# Shaping a minibinder against a SnoaL-like protein

Our target was a SnoaL-like domain-containing protein from Sphingomonadaceae, possibly just one domain of the full protein.

Target sequence: MTVSGLTDREQIYDLKVRYGRAVDTYDTDLMRSCFTEGATWRYDPIGGEGQLMRGWDEFSIFWAQMQEPMQCTHQFTNFTFDIQGDDAAYSCLLLAQHWPRDADFAGGKVPLFTVGGRYDSRARRTKSGWRIYEHRETTLWECGEAGAIWGQSG

The site lay mainly along a target helix running through Asp57, Ile61, Gln65 and Glu68, with Trp150 nearby. Facing it were the first and third helices of a 93-residue minibinder.

Starting binder: GMTMELFKKVIPVILEFKKIHKEFEAEGKPAGDFAEVVLAKLVEFRKENGLSKSIFQRIQRVTVKVFKGDGNKESAKALKKRFDEYNKENPNA

In silico complex, binder last:
């Protein structure tokens, strides 16, 4: 039986969209709603492995650090799903743009930092709906002015 | 600016603050005392890593955001108050 007439695939897609909105609006409650209590997060840099973060206690610190200097948009495409009952693996591509929170677009030059990446993640069905329990983002390429964003005085 | 290397170093520091916070709550210690301990540890972290004033103050704000996001409003308020006082007392530090 599907929730609101949506298939499991559609529900997991909506879950990922909710994650994207949480990132783009810096909504901590919405972000938290996307994950199981004991979820893991990992963000792999180009050619390497990122630190594994276990549970909200660890991730919330990373999350707070990322919010500080910037605004962003996250676009997800090219989804694949492997759904086995109450467990699912999914992947998608990421195109993410970042710019300084205090950017002046009227001035004509906004430093941008772009990430092209891939998510390889796992979700499970809970009483409250599908939730991510293993969140992995791999950066495949990046370009632009990371220093202009993360080097800002707050 | 803050580098990825520094991001990695900040995580265990703030995790320690969360442990200390749980201990202080369990013992009924006031939020002001917790804020004093955190500030002392952040000052040491800054010294150990040669952090600029702007990076140090950014880490202060991150710390406040973490506790606020966890629903620890009184502790977040105490931290912010103590950090603001420190910054006023040490404008050129």
């Amino acid at each position: 039986m599907t929730v609101s007439g949506l298939t499991d695939r559609e529900q997991i897609y909506d879950l990922k969209v909710r994650y994207g909105r949480a990132v783009d609006t810096y909504d901590t409650d919405l972000m938290r709603s996307c994950f199981t209590e004991g979820a893991t997060w990992r963000y792999d840099p180009i050619g390497g492995e990122g630190q594994l973060m276990r549970g909200w206690d660890e991730f919330s610190i990373f999350w707070a650090q990322m919010q500080e200097p910037m605004q962003c948009t996250h676009q997800f495409t090219n989804f694949t799903f492997d759904i086995q009952g109450d467990d699912a693996a999914y992947s998608c591509l990421l195109l993410a743009q970042h710019w300084p929170r205090d950017a002046d677009f009227a001035g004509g030059k906004v430093p941008l930092f772009t990430v092209g990446g891939r998510y390889d993640s796992r979700a499970r069905r809970t009483k409250s709906g599908w939730r991510i329990y293993e969140h992995r983002e791999t950066t495949l390429w990046e370009c632009g002015e990371a220093g202009a964003i993360w080097g800002q005085s707050g | 600016g803050m580098t990825m290397e520094l991001f990695k170093k900040v995580i265990p520091v703030i995790l320690e603050f969360k442990k200390i916070h749980k201990e202080f709550e369990a013992e009924g210690k006031p939020a002001g005392d917790f804020a004093e301990v955190v500030l002392a540890k952040l000052v040491e972290f800054r010294k150990e890593n040669g952090l600029s004033k702007s990076i140090f103050q950014r880490i202060q704000r991150v710390t406040v955001k973490v506790f606020k996001g966890d629903g620890n409003k009184e502790s977040a308020k105490a931290l912010k108050k103590r950090f603001d006082e420190y910054n006023k007392e040490n404008p050129n530090a």

Every structure and every change in binding here was computed, and none was measured. Each candidate was made from the best design so far, which I'll call the parent, and compared with it.

## The face of the target helix

If I had to sum up the predicted binding of our first candidate, M2V with V62F, I'd say far worse. The binder's Val62, in its third helix, had rested against the target's Ala64 and Gln65, while Met2, in the opening loop, only grazed Gln65. After the swaps, no reliable bound arrangement emerged. A phenyl ring may have been too large for that spot, though the swaps weren't tested separately. We kept the parent.

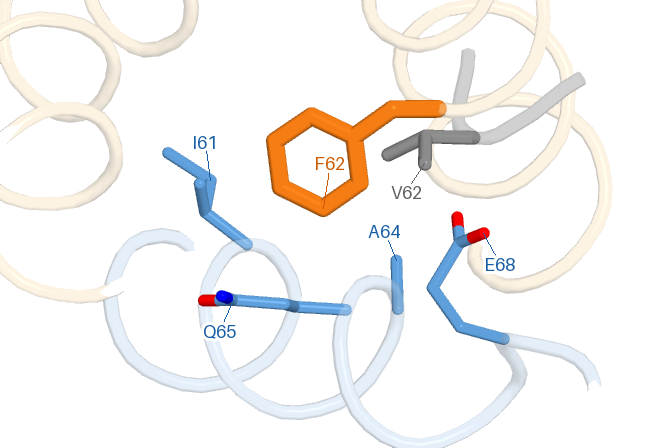
V62F beside the target's Ala64 and Gln65, with the old side chain in gray, the new one in orange and target residues in blue. Each close-up shows one of several predicted models, with close polar atoms joined by dashes; a bond that most other predictions lack is treated as absent in the text.

In the candidate with I11V and D70R, the modelled interaction with the target was weakened. Val11, in the binder's first helix, still touched the target's Ile61, as isoleucine had. Arg70 removed a negative charge near the target's Asp57, but gave up the aspartate's hydrogen bond to Trp56 and found no lasting partner. Either swap could have been responsible, and neither was kept.

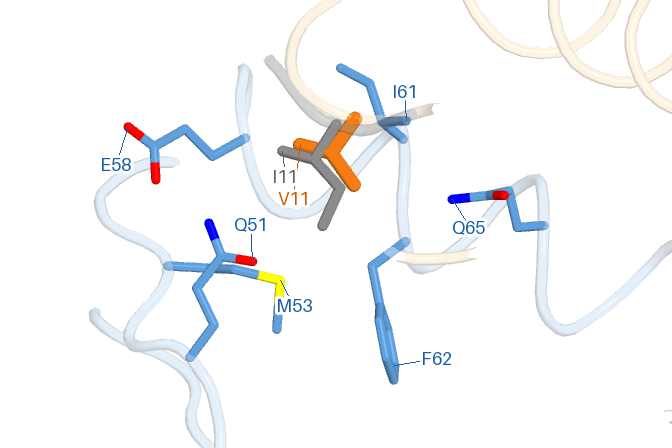
I11V with the target's Glu58, Ile61 and Phe62.

With L15F and R61I, predicted affinity decreased. The binder's Phe15 covered the same target residues as leucine had: Asp57, Glu58 and Ile61. In the third helix, however, Arg61 had formed a salt bridge with the target's Glu68, which isoleucine merely brushed. The lost charge pair was a plausible cause, though the ring may have contributed. The parent stayed.

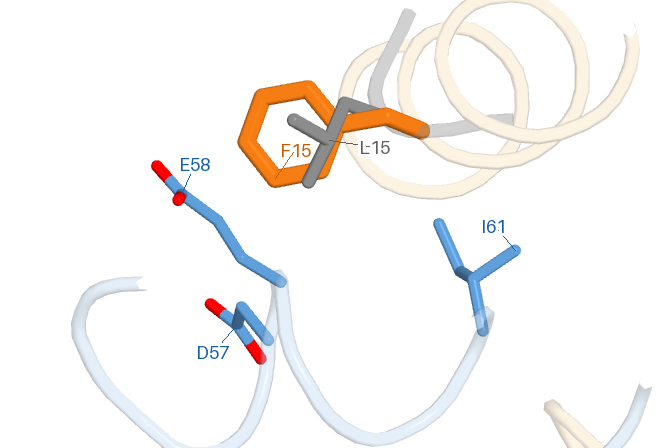
L15F against the target's Asp57, Glu58 and Ile61.

When F7I was made, binding was predicted to be better. Like the phenylalanine before it, the binder's Ile7 leaned on the target's Gln65. The differences lay elsewhere: the binder's Met4 reached the target's Phe62, and its Ile11 reached Met53, although its Asp70 let go of Trp56. Perhaps the smaller side chain let the first helix settle more snugly. This became the parent.

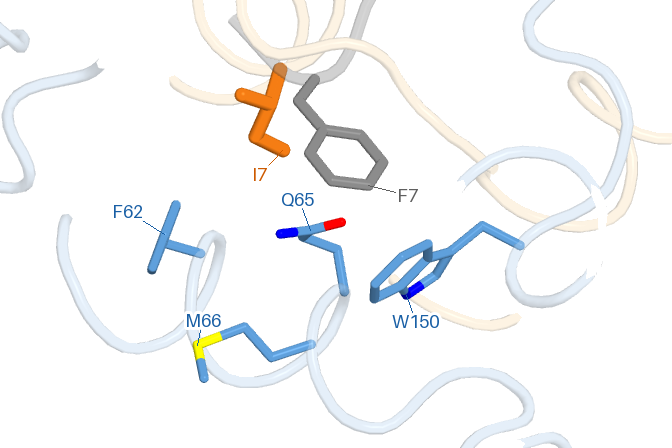
F7I near the target's Phe62, Gln65 and Met66.

Let's talk about I14Y. It hurt predicted binding. Tyrosine kept this first-helix position against the target's Ile61 and even added a hydrogen bond to Gln65. But the binder shifted, gaining some contacts while its Leu15 left Glu58, its Lys18 left Ser60 and its Val66 left Ile61. Making room for the ring apparently cost more than the new bond was worth, and we dropped it.

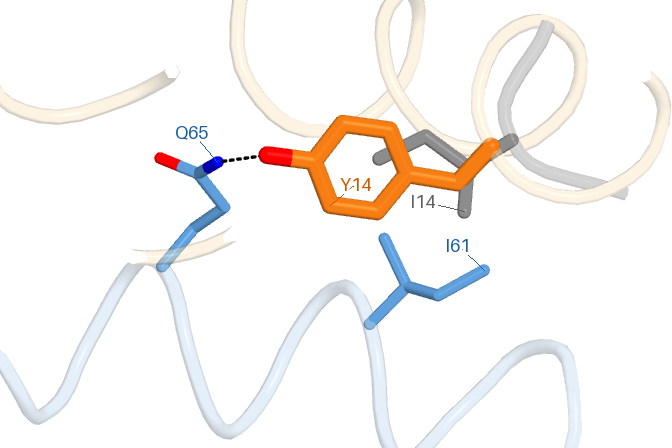
I14Y with the target's Ile61 and Gln65.

My summary of the prediction for I11L with L15G would be much worse. The binder's Leu11 held on to the target's Ile61 but lost Met53. Gly15, with no side chain, scarcely reached Ile61, where leucine had spanned Asp57, Glu58 and Ile61. Glycine also tends to destabilize helices. Both swaps thinned the packing, so I couldn't single one out, and both were discarded.

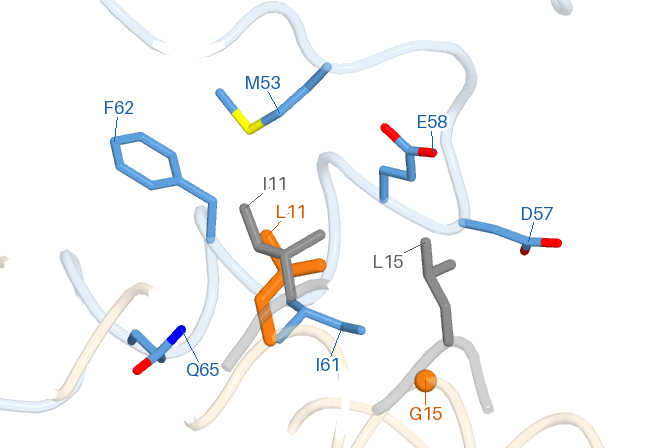
I11L and L15G facing the target's Met53, Asp57, Glu58 and Ile61.

## Around Glu68 and Ser60

In the candidate carrying R61H and K65E, the computed interaction was weaker. The binder's Arg61 and Lys65 had each formed a salt bridge with the target's Glu68. Histidine only skimmed Gln67, and glutamate settled against that same residue. Stripping positive charge from beside an acid, and adding negative charge, probably explained the decline. The parent was unchanged.

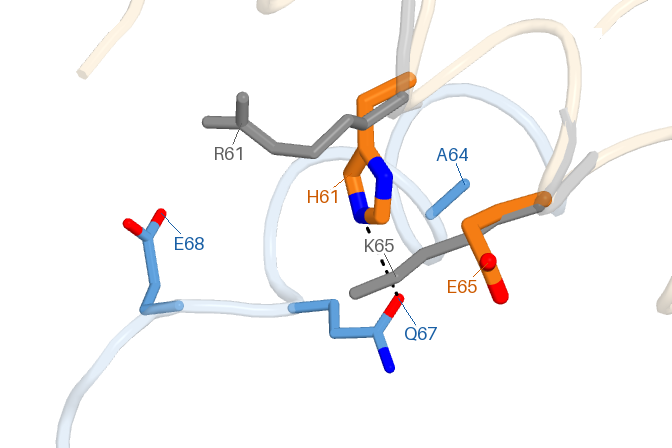
R61H and K65E near the target's Gln67 and Glu68.

With A35V and V66I, expected affinity increased. Position 35, in the binder's second helix, had no stable contact with the target before or after. At position 66, valine had touched the target's Ile61, and the longer isoleucine reached Ser60 too. The binder's Ile7 and Val10 also gained contacts around Phe62 and Gln65, while its Leu15 lost Glu58 and its Lys18 lost Ser60. Both swaps went into the new parent.

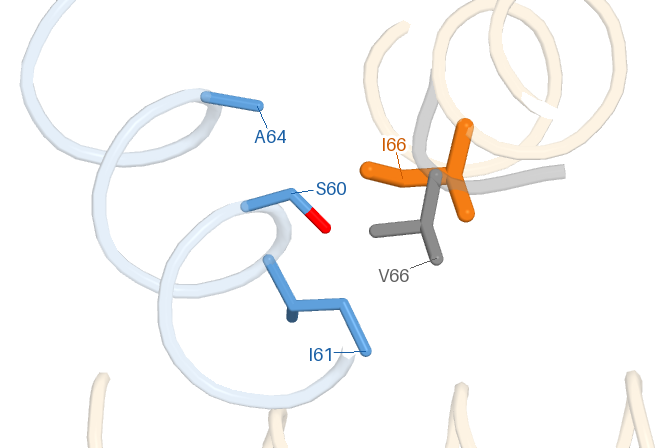
V66I beside the target's Ser60, Ile61 and Ala64.

## The surfaces around Ile61 and Ala64

Once L15W and R61M were made, binding looked far poorer in the prediction. The binder's Leu15 had lain against the target's Asp57 and Ile61, and its Arg61 had paired with Glu68. The candidate had no dependable docked position, so there were no new contacts to read. Extra bulk, lost charge or both could have done it. We stayed with the parent.

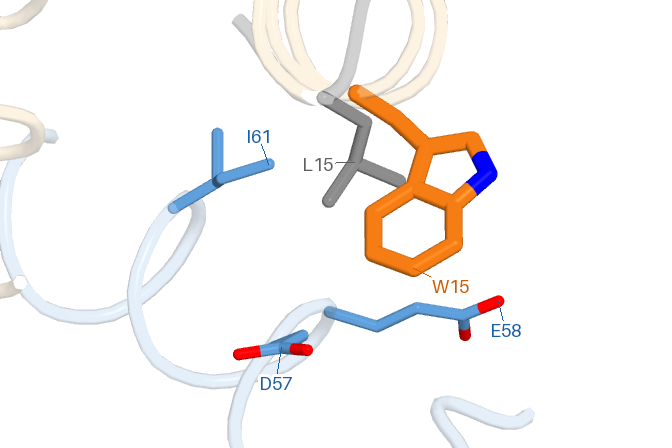
L15W with the target's Asp57, Glu58 and Ile61.

Now let's take I11L by itself. It badly hurt predicted binding. In this parent, the binder's Ile11 touched the target's Glu58, Ile61 and Phe62. Leucine missed Phe62, and the binder's Ile66 slipped off Ser60. The two side chains are the same size but branch at different carbons, which suggested that shape mattered here. It also meant glycine needn't have caused the whole of the earlier drop. Isoleucine stayed.

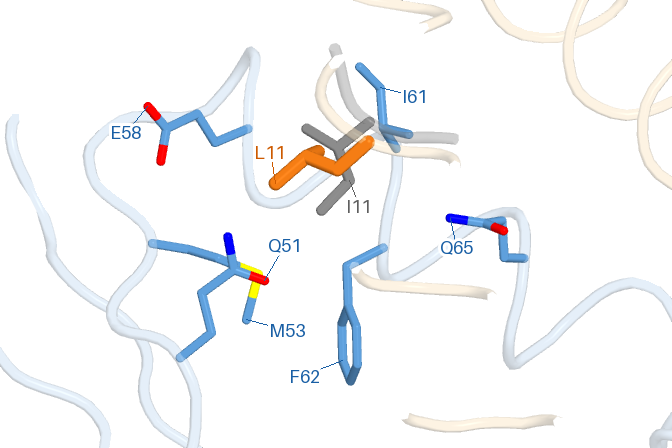
I11L among the target's Glu58, Ile61 and Phe62.

For I66V, the prediction in a word was worse. Back at valine, this binder position kept the target's Ile61 but lost Ser60. The binder moved, and its Ile7 and Val10 lost interactions with Gln65. Because Val35 was still present, this pointed to Ile66 as a real contributor to the earlier gain, presumably through its longer reach. We kept Ile66.

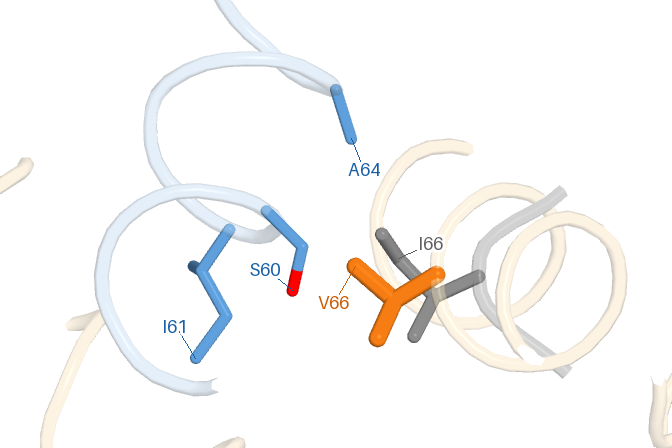
I66V next to the target's Ser60 and Ile61.

In the V62R candidate, the modelled interaction was greatly weakened. The binder's Val62 had nestled against the target's Ala64, Gln65 and Glu68, and with arginine no convincing complex formed. A positive charge near Glu68 might sound attractive, but together with the phenylalanine candidate, this suggested a space too tight for large side chains. Valine remained.

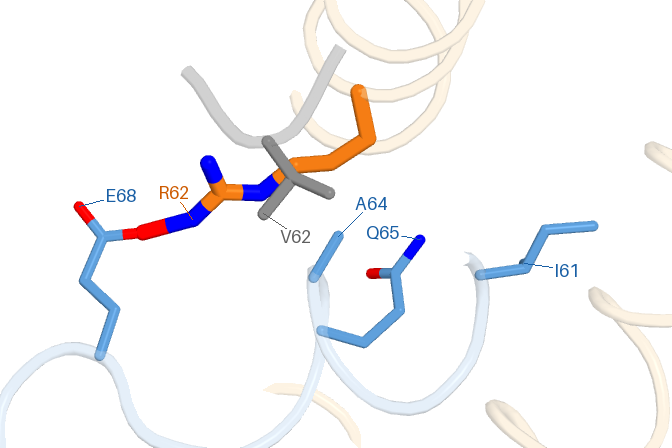
V62R facing the target's Ala64, Gln65 and Glu68.

With R61M alone, predicted affinity fell sharply. The binder's salt bridge from Arg61 to the target's Glu68 vanished, methionine made only glancing contact with Ala64, and the binder shifted. Methionine is long and flexible but uncharged. Every replacement tried here had lost the salt bridge, so the charge seemed to be what counted. This also left tryptophan's share in the L15W pairing unresolved. Arg61 was retained.

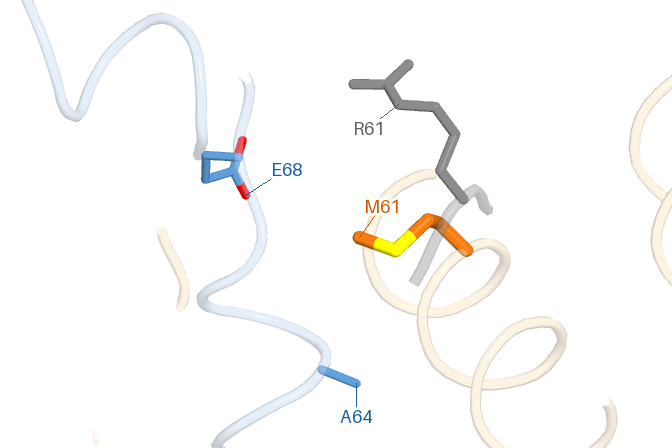
R61M near the target's Ala64 and Glu68.

## The flanks of the site

When K8T was made, predicted binding was comparable. Threonine at this first-helix position touched the target's loop residue Gln51, just as lysine had. The binder's Lys65 lost Tyr26 and its Ile66 lost Ser60, with little apparent cost, so that Ser60 contact was unlikely to be the whole story of Ile66. With nothing gained, the parent stood.

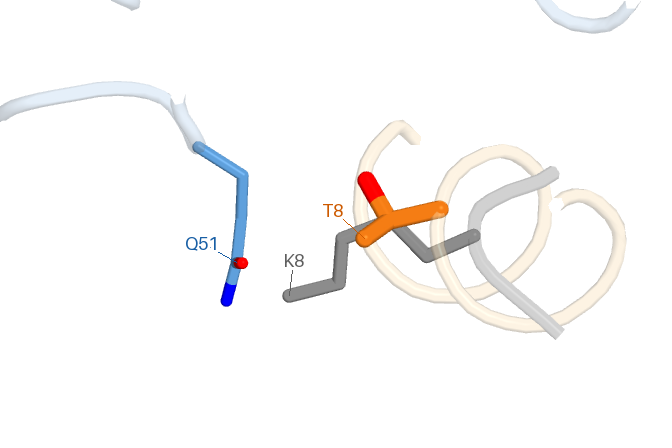
K8T beside the target's Gln51.

Let's turn to G69D. It helped predicted binding. Gly69, in the binder's third helix, had made no sustained contact with the target. Aspartate lay against the target's Thr28 and formed a hydrogen bond with it. A short carboxylate is a natural partner for a threonine hydroxyl, and it probably helped by extending the interface while leaving the rest intact. This became the parent.

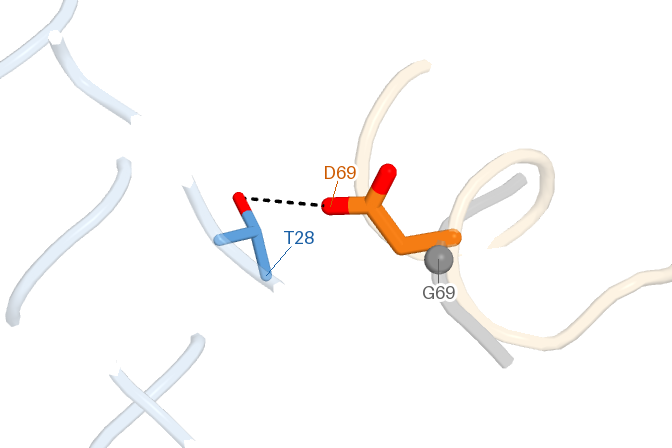
G69D with the target's Thr28.

## From Asp57 to Trp150

If I had to sum up L15A, I'd call its predicted binding far worse. The binder's Leu15 had covered the target's Asp57 and Ile61, and alanine held neither. The binder repositioned, its first residues finding Trp150 and Gln65 while its Ile11 lost Phe62. Alanine suits helices well, so missing side-chain bulk was the likelier explanation. Leucine stayed.

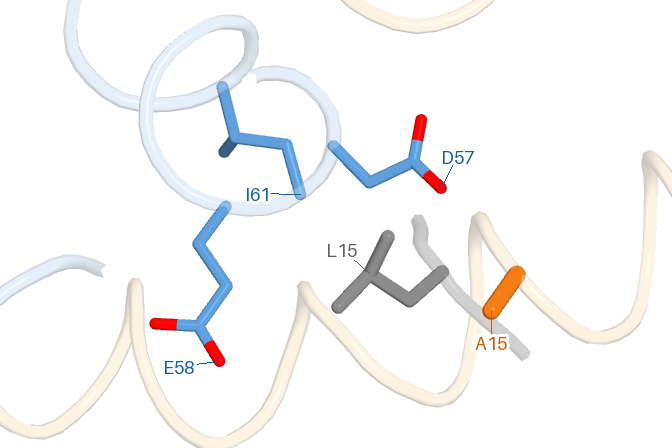
L15A opposite the target's Asp57, Glu58 and Ile61.

In the R58A candidate, the computed interaction was severely weakened. From the third helix, the binder's Arg58 had formed a salt bridge with the target's Glu68, rested on Pro69 and hydrogen-bonded to the backbone of Ile149 and Trp150. Alanine kept only a faint touch on Glu68. Arginine's length and charged, hydrogen-donating tip seemed to tie two parts of the target together, and we kept it.

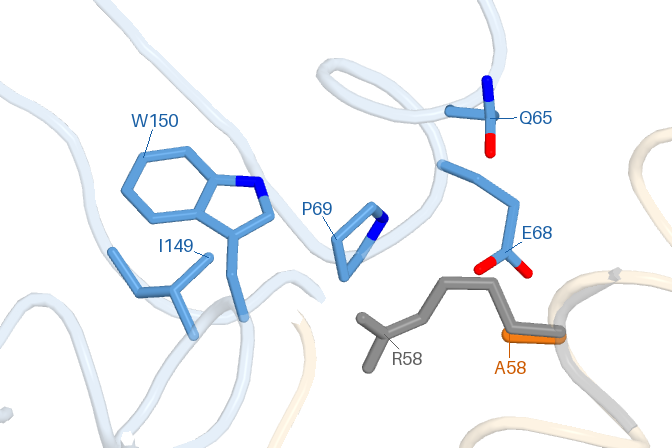
R58A with the target's Glu68, Pro69, Ile149 and Trp150.

## What this target wants from a binder

The best design overall carried F7I, A35V, V66I and G69D. It was predicted to bind far better than the starting binder, with a confidently modelled interface.

Final binder: GMTMELIKKVIPVILEFKKIHKEFEAEGKPAGDFVEVVLAKLVEFRKENGLSKSIFQRIQRVTVKIFKDDGNKESAKALKKRFDEYNKENPNA

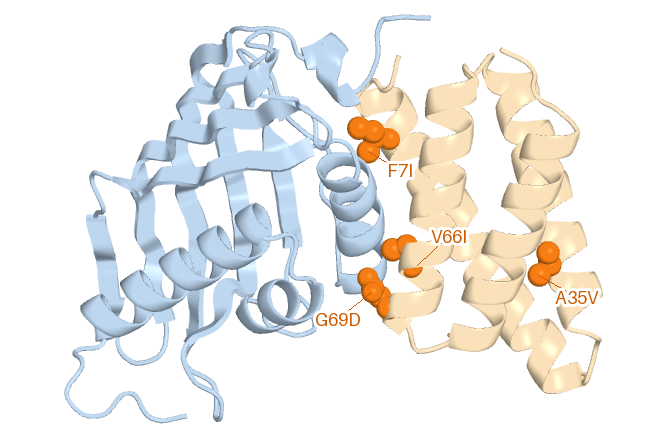
The final complex, with the target in pale blue, the binder in pale orange and side chains that differ from the start as orange spheres.

The predictions favored a close-fitting aliphatic surface over the target's Ile61, Phe62 and Gln65. On the binder, that meant isoleucine at 7, 11, 14 and 66, leucine at 15 and a compact valine at 62. Around this core, they favored arginine at binder positions 58 and 61 for the target's Glu68, with Arg58 also reaching the backbone of Ile149 and Trp150, and aspartate at 69 for the target's Thr28. Binder position 8 tolerated threonine, and the contribution of Val35 remained unknown.

The predictions argued against removing either arginine, putting large side chains at binder positions 14 or 62, and shrinking 15 or 66. At position 11, even exchanging isoleucine for leucine was predicted to be costly, so the favored core needed the matching shape as well as hydrophobic character.